# A helical minibinder against a bacterial histidine phosphatase family protein

The starting design is an 89-residue minibinder that lays its second helix, and the loop leading into it, against a bacterial histidine phosphatase family protein.

Target sequence: MLIIVRHGRTAANAKGLLQGRVDNPLDAQGLRQAELIANALGPIDVVVSSPLQRAIQTAEPLGLPCQVDERWIELDYGKWDEKPVSEITKEEWARWRSDSSFTPPGGESLVELDRRVAQACEDLLPEAERLNIAVFTHVSPIKSAVSWVLGVEKQISWNLNVAQAQITRIAIREGRPALVSFNETWHL

Starting design: HILTAEERKARAPEALRLAEILIDMVYEGDDDSEAILDTFHRIRDIVEGSPEAEKLLAEIAKMAVEAGDDEEEKQEVYELARRVKRALE

Co-folded model of the target and the binder:
Amino acid sequence: MLIIVRHGRTAANAKGLLQGRVDNPLDAQGLRQAELIANALGPIDVVVSSPLQRAIQTAEPLGLPCQVDERWIELDYGKWDEKPVSEITKEEWARWRSDSSFTPPGGESLVELDRRVAQACEDLLPEAERLNIAVFTHVSPIKSAVSWVLGVEKQISWNLNVAQAQITRIAIREGRPALVSFNETWHL
Amino acid sequence: HILTAEERKARAPEALRLAEILIDMVYEGDDDSEAILDTFHRIRDIVEGSPEAEKLLAEIAKMAVEAGDDEEEKQEVYELARRVKRALE
């Protein structure tokens, strides 16, 4: 099974700023959420994580070796990173929302994100059929993984709600992924 | 497309609700930039054409960035959200 977790709450993020790759640690509540996640996952054989602290720290209560895979890192907002949301113009927003190949200057597009997440999922597929693999990551990669499972276009991501510290479960049966659950928050 | 004054008035409760959601996401330390940005622009689409409401939205965005975990500042930002609704009515 492929089990995909959004990291817990972070310390002192820049409120109202676009945040992608700023490497904030978990706060006290985020550390408590990490414990609750570990109790809710069931048996885990393999741990994979984004390279960012908040993802790695969320995985730590499992007490298992953590395999870092950079393809699970959050979207690169480039020059939009750390800008107040109010500084993104209506025109820039409209382009980004309507054109999944649009790239923030110096960043990556949603299509590029989908490629790296799909490749990461495909590489885990054979092992996830036999083993329980927990992946600790961020909002945009989770939305991308769900789109990959369902075989749907990127625009569906705007209709997905990925709660902080949520769990999403994907079963692999005869090499085919199936979404078992999405956005579990009962453990919190 | 810019709403008429009547259309903005009808959507004033929605603008307040979206502003409260935006403030909650920011103060809870949620780093879902897509959701924050989407919520901000949904409010902007309602208030565009009302100079008072546009100024209040900009003030909310500014204060949310500057506020820490100060509960009094948070309550002031929620009051700005209520003023957005009143400006549209």

In that loop, binder D30 and D31 form salt bridges with target R6, and D31 also reaches target R54 and H7. Along helix 2, binder E34 and L37 meet a surface rich in tryptophan and aliphatic side chains. The ends of helices 1 and 3 flank the target loop around K15. All structures and outcomes here come from computation, not from an assay.

Each variant is compared with its parent, the best design up to that point.

## 1. F40Y

With F40Y, predicted binding comes out about equal to that of the parent. In helix 2, phenylalanine rests against target V85 and S86, and tyrosine does the same. Nearby, binder R44 loses its hydrogen bonds to the backbone of target S86 and I88. The mutation is not kept.

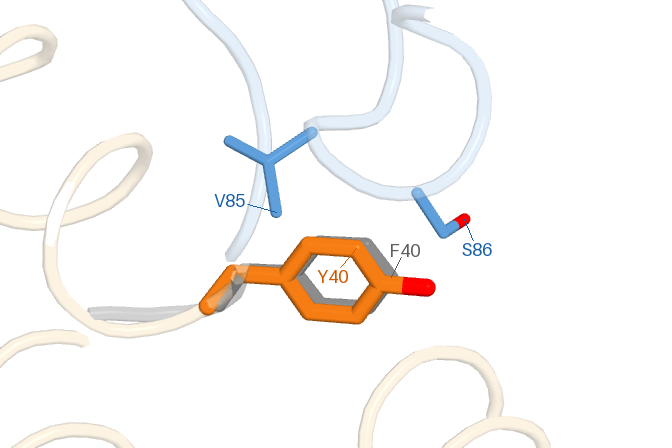
F40Y beside target V85 and S86, with the old side chain in gray, the new one in orange and target residues in blue. Only one of the repeated predictions is pictured each time, with dashes for its possible hydrogen bonds; the description keeps to bonds found in a majority of the models.

## 2. F40H

Introduced into this binder, F40H is a neutral change for predicted binding. The smaller, more polar histidine ring still covers target V85 and S86, which suggests that this patch accepts several kinds of flat side chain. F40 stays.

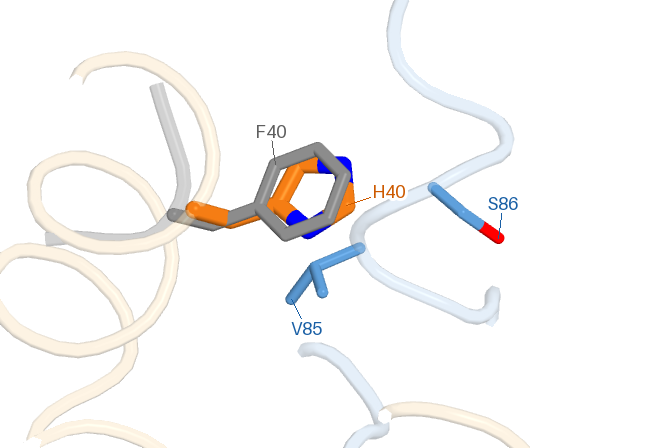
F40H with target V85 and S86.

## 3. G29A

Per the model, G29A probably leaves recognition of the target intact. The glycine, in the loop before helix 2, only grazes target T10, N13 and Q164, whereas alanine settles against target A12. A methyl group apparently fits but adds little, and the parent is unchanged.

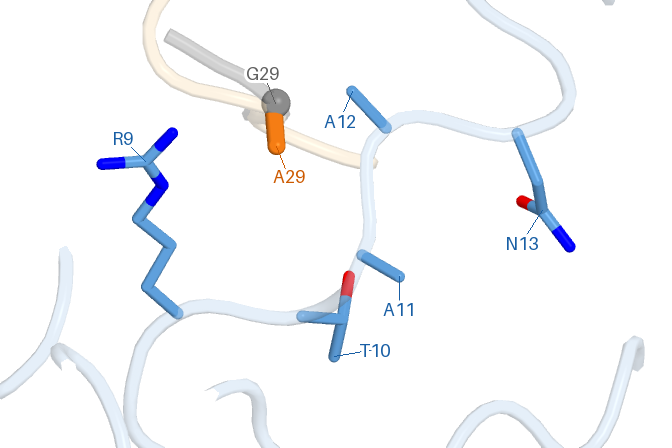
G29A alongside the target segment from R9 to N13.

## 4. D32K

With D32K, modelled binding comes out weaker than for the parent. The loop aspartate lies against target V139, but the lysine variant cannot be placed reliably on the target, so its contacts are unknown. A positive charge plausibly suits this loop poorly, since it faces target R6 and R54. D32 is retained.

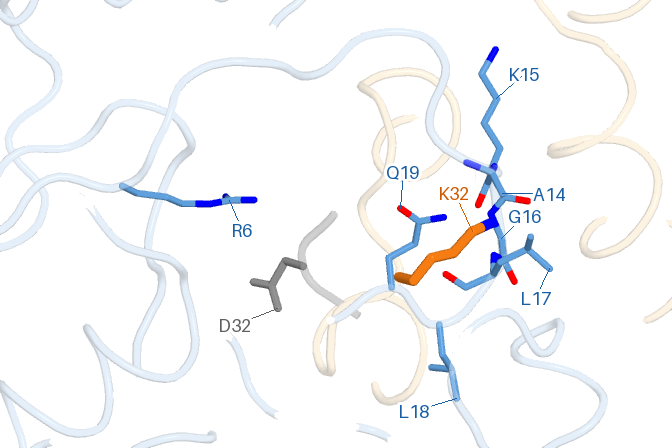
The D32K variant laid onto the parent's pose, with target R6 and A14 through Q19.

## 5. R44I

In this binder, R44I is predicted to be neutral for binding. From helix 2, arginine donates hydrogen bonds to the backbone of target S86 and I88, while isoleucine finds no lasting partner. Those bonds therefore seem to contribute little. The starting design remains the parent.

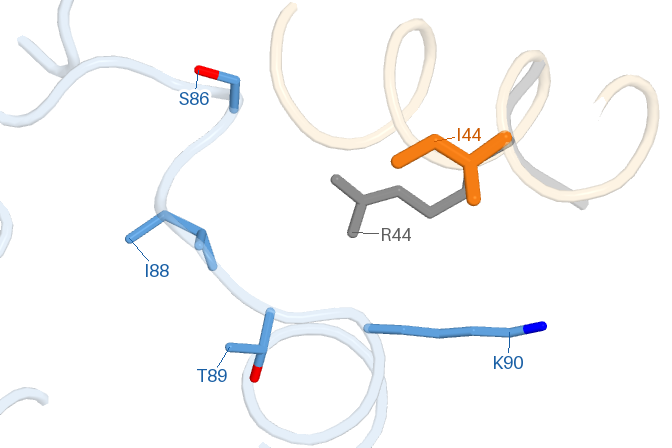
R44I near target S86, I88, T89 and K90.

## 6. I36K

Per the model, I36K probably enhances recognition of the target. Isoleucine at this helix 2 position leans on target V85. Lysine instead hydrogen-bonds to the backbone of target K15 and L17, a role suited to a long side chain whose amino group can serve several carbonyls.

The surroundings adjust too. Binder A64 gains a backbone hydrogen bond with target G16, and binder D31 and A67 meet target Q19 and K15, respectively. Binder R44 loses its bond to target I88, and binder V65 leaves target G16. The benefit likely comes from a firmer hold on the target's K15 loop. This variant becomes the parent.

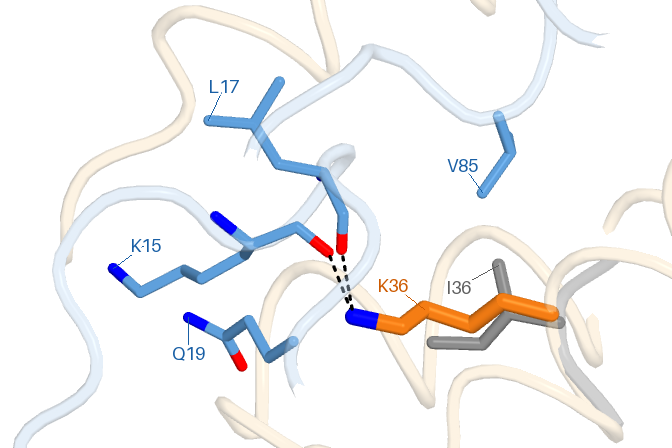
I36K with target K15, L17, Q19 and V85.

## 7. D32G

With D32G, computed binding comes out weaker than for the parent. Aspartate sits against target V139, whereas glycine only brushes V139 and R6. Binder K36 and A67 also lose contacts with target K15, and binder A64 its bond to target G16. Removing the side chain may loosen the binder loop and, like D32K, it takes negative charge away from a basic site. The mutation is dropped.

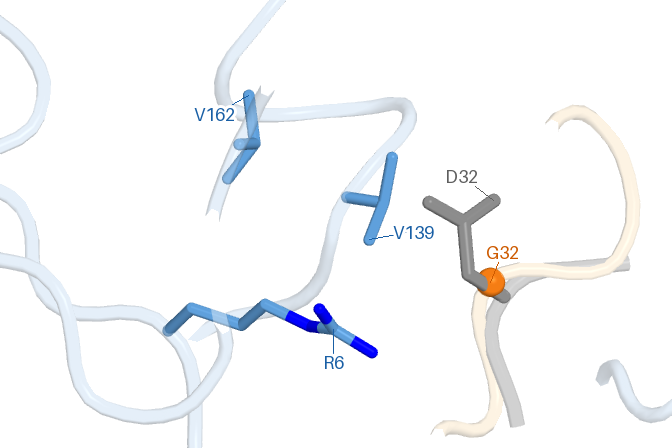
D32G with target R6, V139 and V162.

## 8. L37W

Introduced into this binder, L37W is a setback for predicted binding. Leucine projects from helix 2 into a hydrophobic pocket of target L18, V85, I88, W93 and W96. Tryptophan reaches target Y77 and W80 but gives up W96, and binder V26, A67 and G68 all lose contacts with target K15. The bulky ring may shift the binder away from that loop. L37 stays.

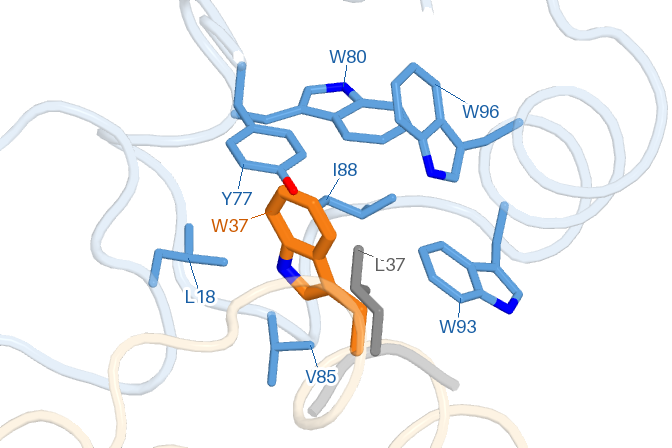
L37W among target L18, Y77, W80, V85, I88, W93 and W96.

## 9. E34Y

Per the model, E34Y probably preserves recognition of the target. In helix 2, glutamate lies against target W96 and W158, hydrogen-bonds to S140 and forms a salt bridge with K143. Tyrosine touches all of these plus target L110, but without the polar bonds. Added packing may roughly offset their loss. The parent keeps E34.

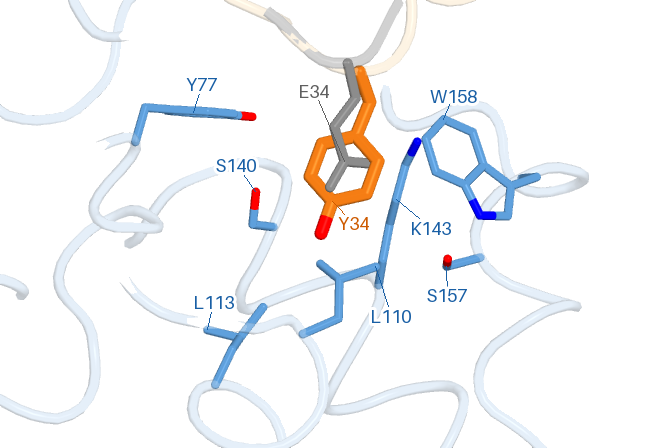
E34Y with target residues including L110, S140, K143 and W158.

## 10. E34M

With E34M, predicted binding comes out stronger than for the parent. Methionine gives up the bonds to target S140 and K143, keeps W96 and W158, and adds L110 and S157. A flexible, nonpolar chain probably suits this aromatic surface because it fits without the cost of stripping water from a carboxylate, and it may adapt more easily than a tyrosine ring. E34M joins I36K in the parent.

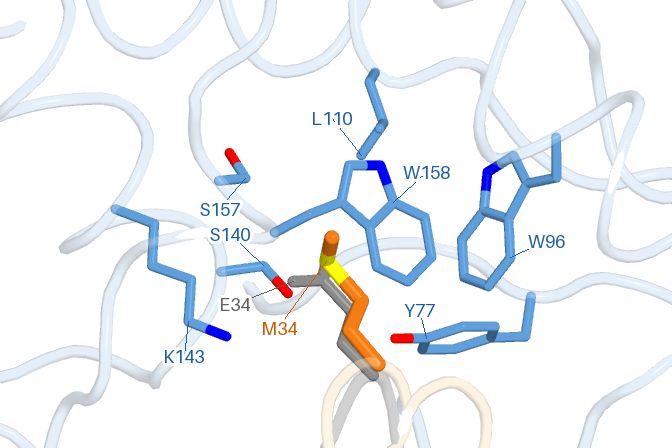
E34M with target residues including W96, L110, S140, K143, S157 and W158.

## 11. M34L

Introduced into the new parent, M34L is a neutral change for modelled binding. Leucine keeps target W96 and W158 and trades L110 and S157 for Y77. Binder D31 loses its contact with target Q19, and binder K36 its bond to target L17, at no evident cost. Aliphatic character seems to matter more here than methionine's sulfur. M34 is retained.

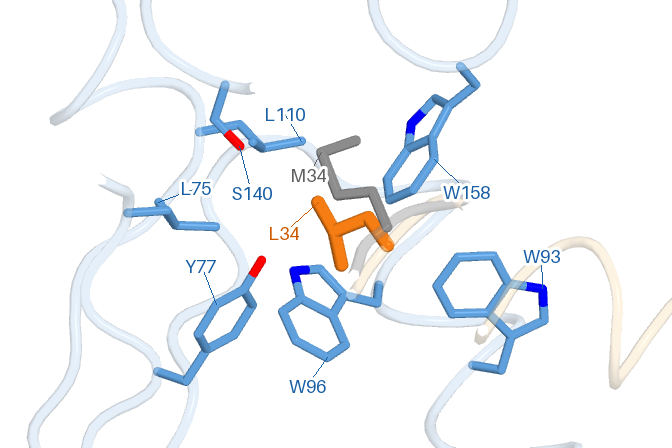
M34L with target residues including Y77, W96, L110 and W158.

## 12. G68S

Per the model, G68S probably leaves recognition as it was. In the loop after helix 3, both glycine and serine hydrogen-bond to target K15 through their own backbone, which may explain why a small side chain makes little difference. The mutation is not carried forward.

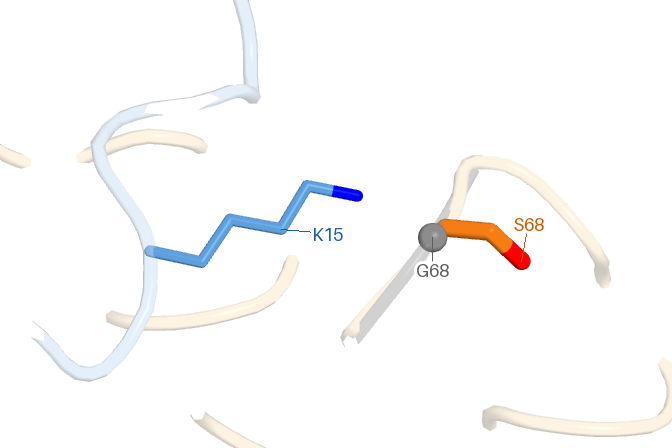
G68S beside target K15.

## 13. V26Y

With V26Y, binding is predicted to be weaker than for the parent. Valine, near the end of helix 1, rests on target K15, while tyrosine lies on G16. Binder D31 gains a contact with target N13, but hydrogen bonds are lost from binder K36 and G68 to target K15, and from binder A64 to target G16. The larger ring appears to disturb this network, and V26 stays.

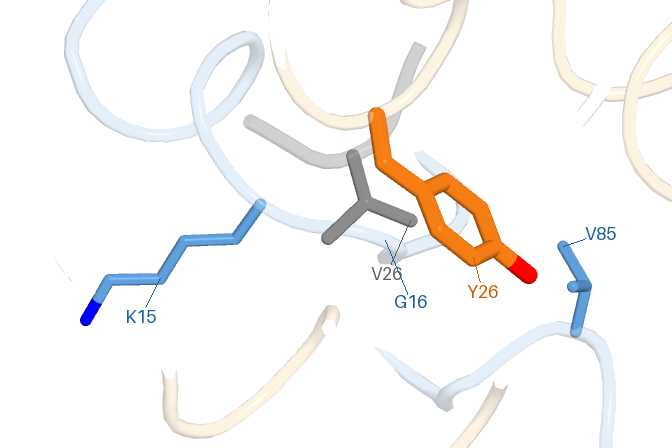
V26Y with target K15, G16 and V85.

## 14. L37I

In this binder, L37I is computed to be neutral for binding. Isoleucine meets the same target residues as leucine: L18, V85, I88, W93 and W96. Binder D38 gains a hydrogen bond to target W93 and binder H41 a contact with target T89, without clear benefit. The pocket seems to tolerate different branching at the same volume. L37 is kept.

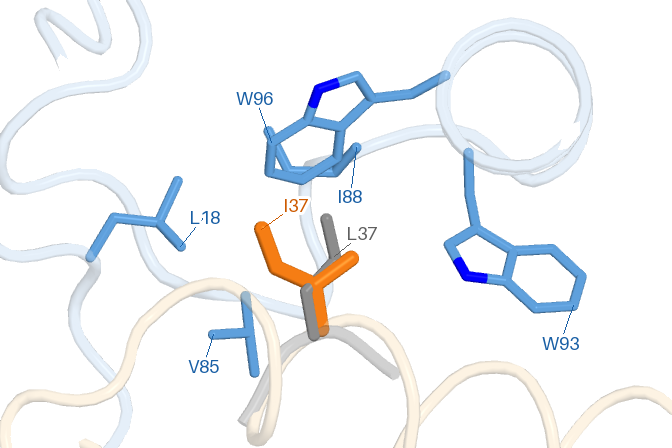
L37I among target L18, V85, I88, W93 and W96.

## 15. F40Y

Per the model, F40Y probably enhances recognition when the parent carries K36 and M34. Like phenylalanine, tyrosine covers target V85 and S86. Along the same helix, binder D38 gains a hydrogen bond to target W93, and binder H41 meets target T89 and K90.

Helix 2 may be better seated, although L37I gains some of these contacts without improving, so they explain the result only partly. Since F40Y is neutral in the starting design, its value appears to depend on one or both of the earlier retained mutations. It is carried forward.

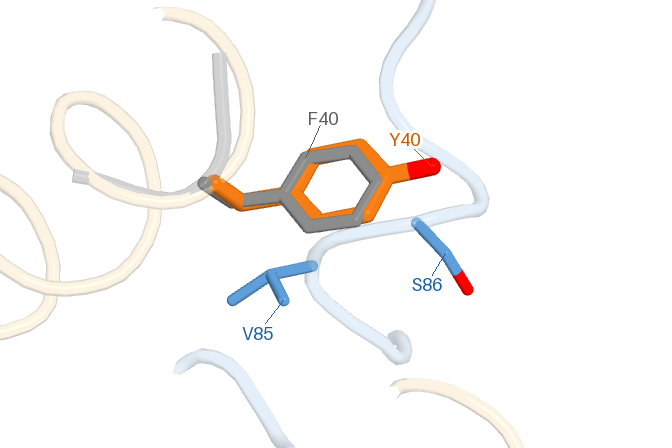
F40Y shown with target V85 and S86.

## What this target wants from a binder

The best design combines E34M, I36K and F40Y. It is predicted to bind far better than the start, and its interface is modelled with confidence.

Final design: HILTAEERKARAPEALRLAEILIDMVYEGDDDSMAKLDTYHRIRDIVEGSPEAEKLLAEIAKMAVEAGDDEEEKQEVYELARRVKRALE

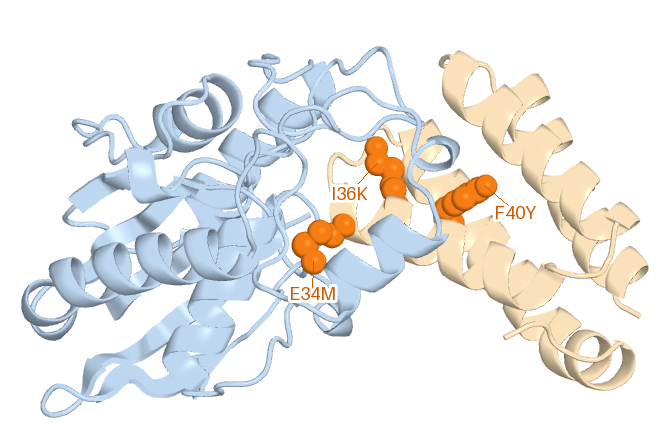
The final complex, with the target in pale blue, the binder in pale orange and the side chains that differ from the start as orange spheres.

The predictions favor an acidic binder loop at positions 30 to 32, which in the final design pairs with target R6, R54 and K143. On helix 2, they favor methionine or leucine at 34 against target W96 and W158, and leucine or isoleucine at 37 in the neighboring hydrophobic pocket. Binder position 40 accepts several rings, with tyrosine preferred over phenylalanine once K36 and M34 are present.

At the target's K15 loop, the predictions favor hydrogen bonds to the backbone, supplied by lysine at binder position 36, with a compact valine at 26. Binder positions 29, 44 and 68 are indifferent to the substitutions tried. The changes to avoid are lysine or glycine at 32 and bulky aromatic side chains at 26 or 37.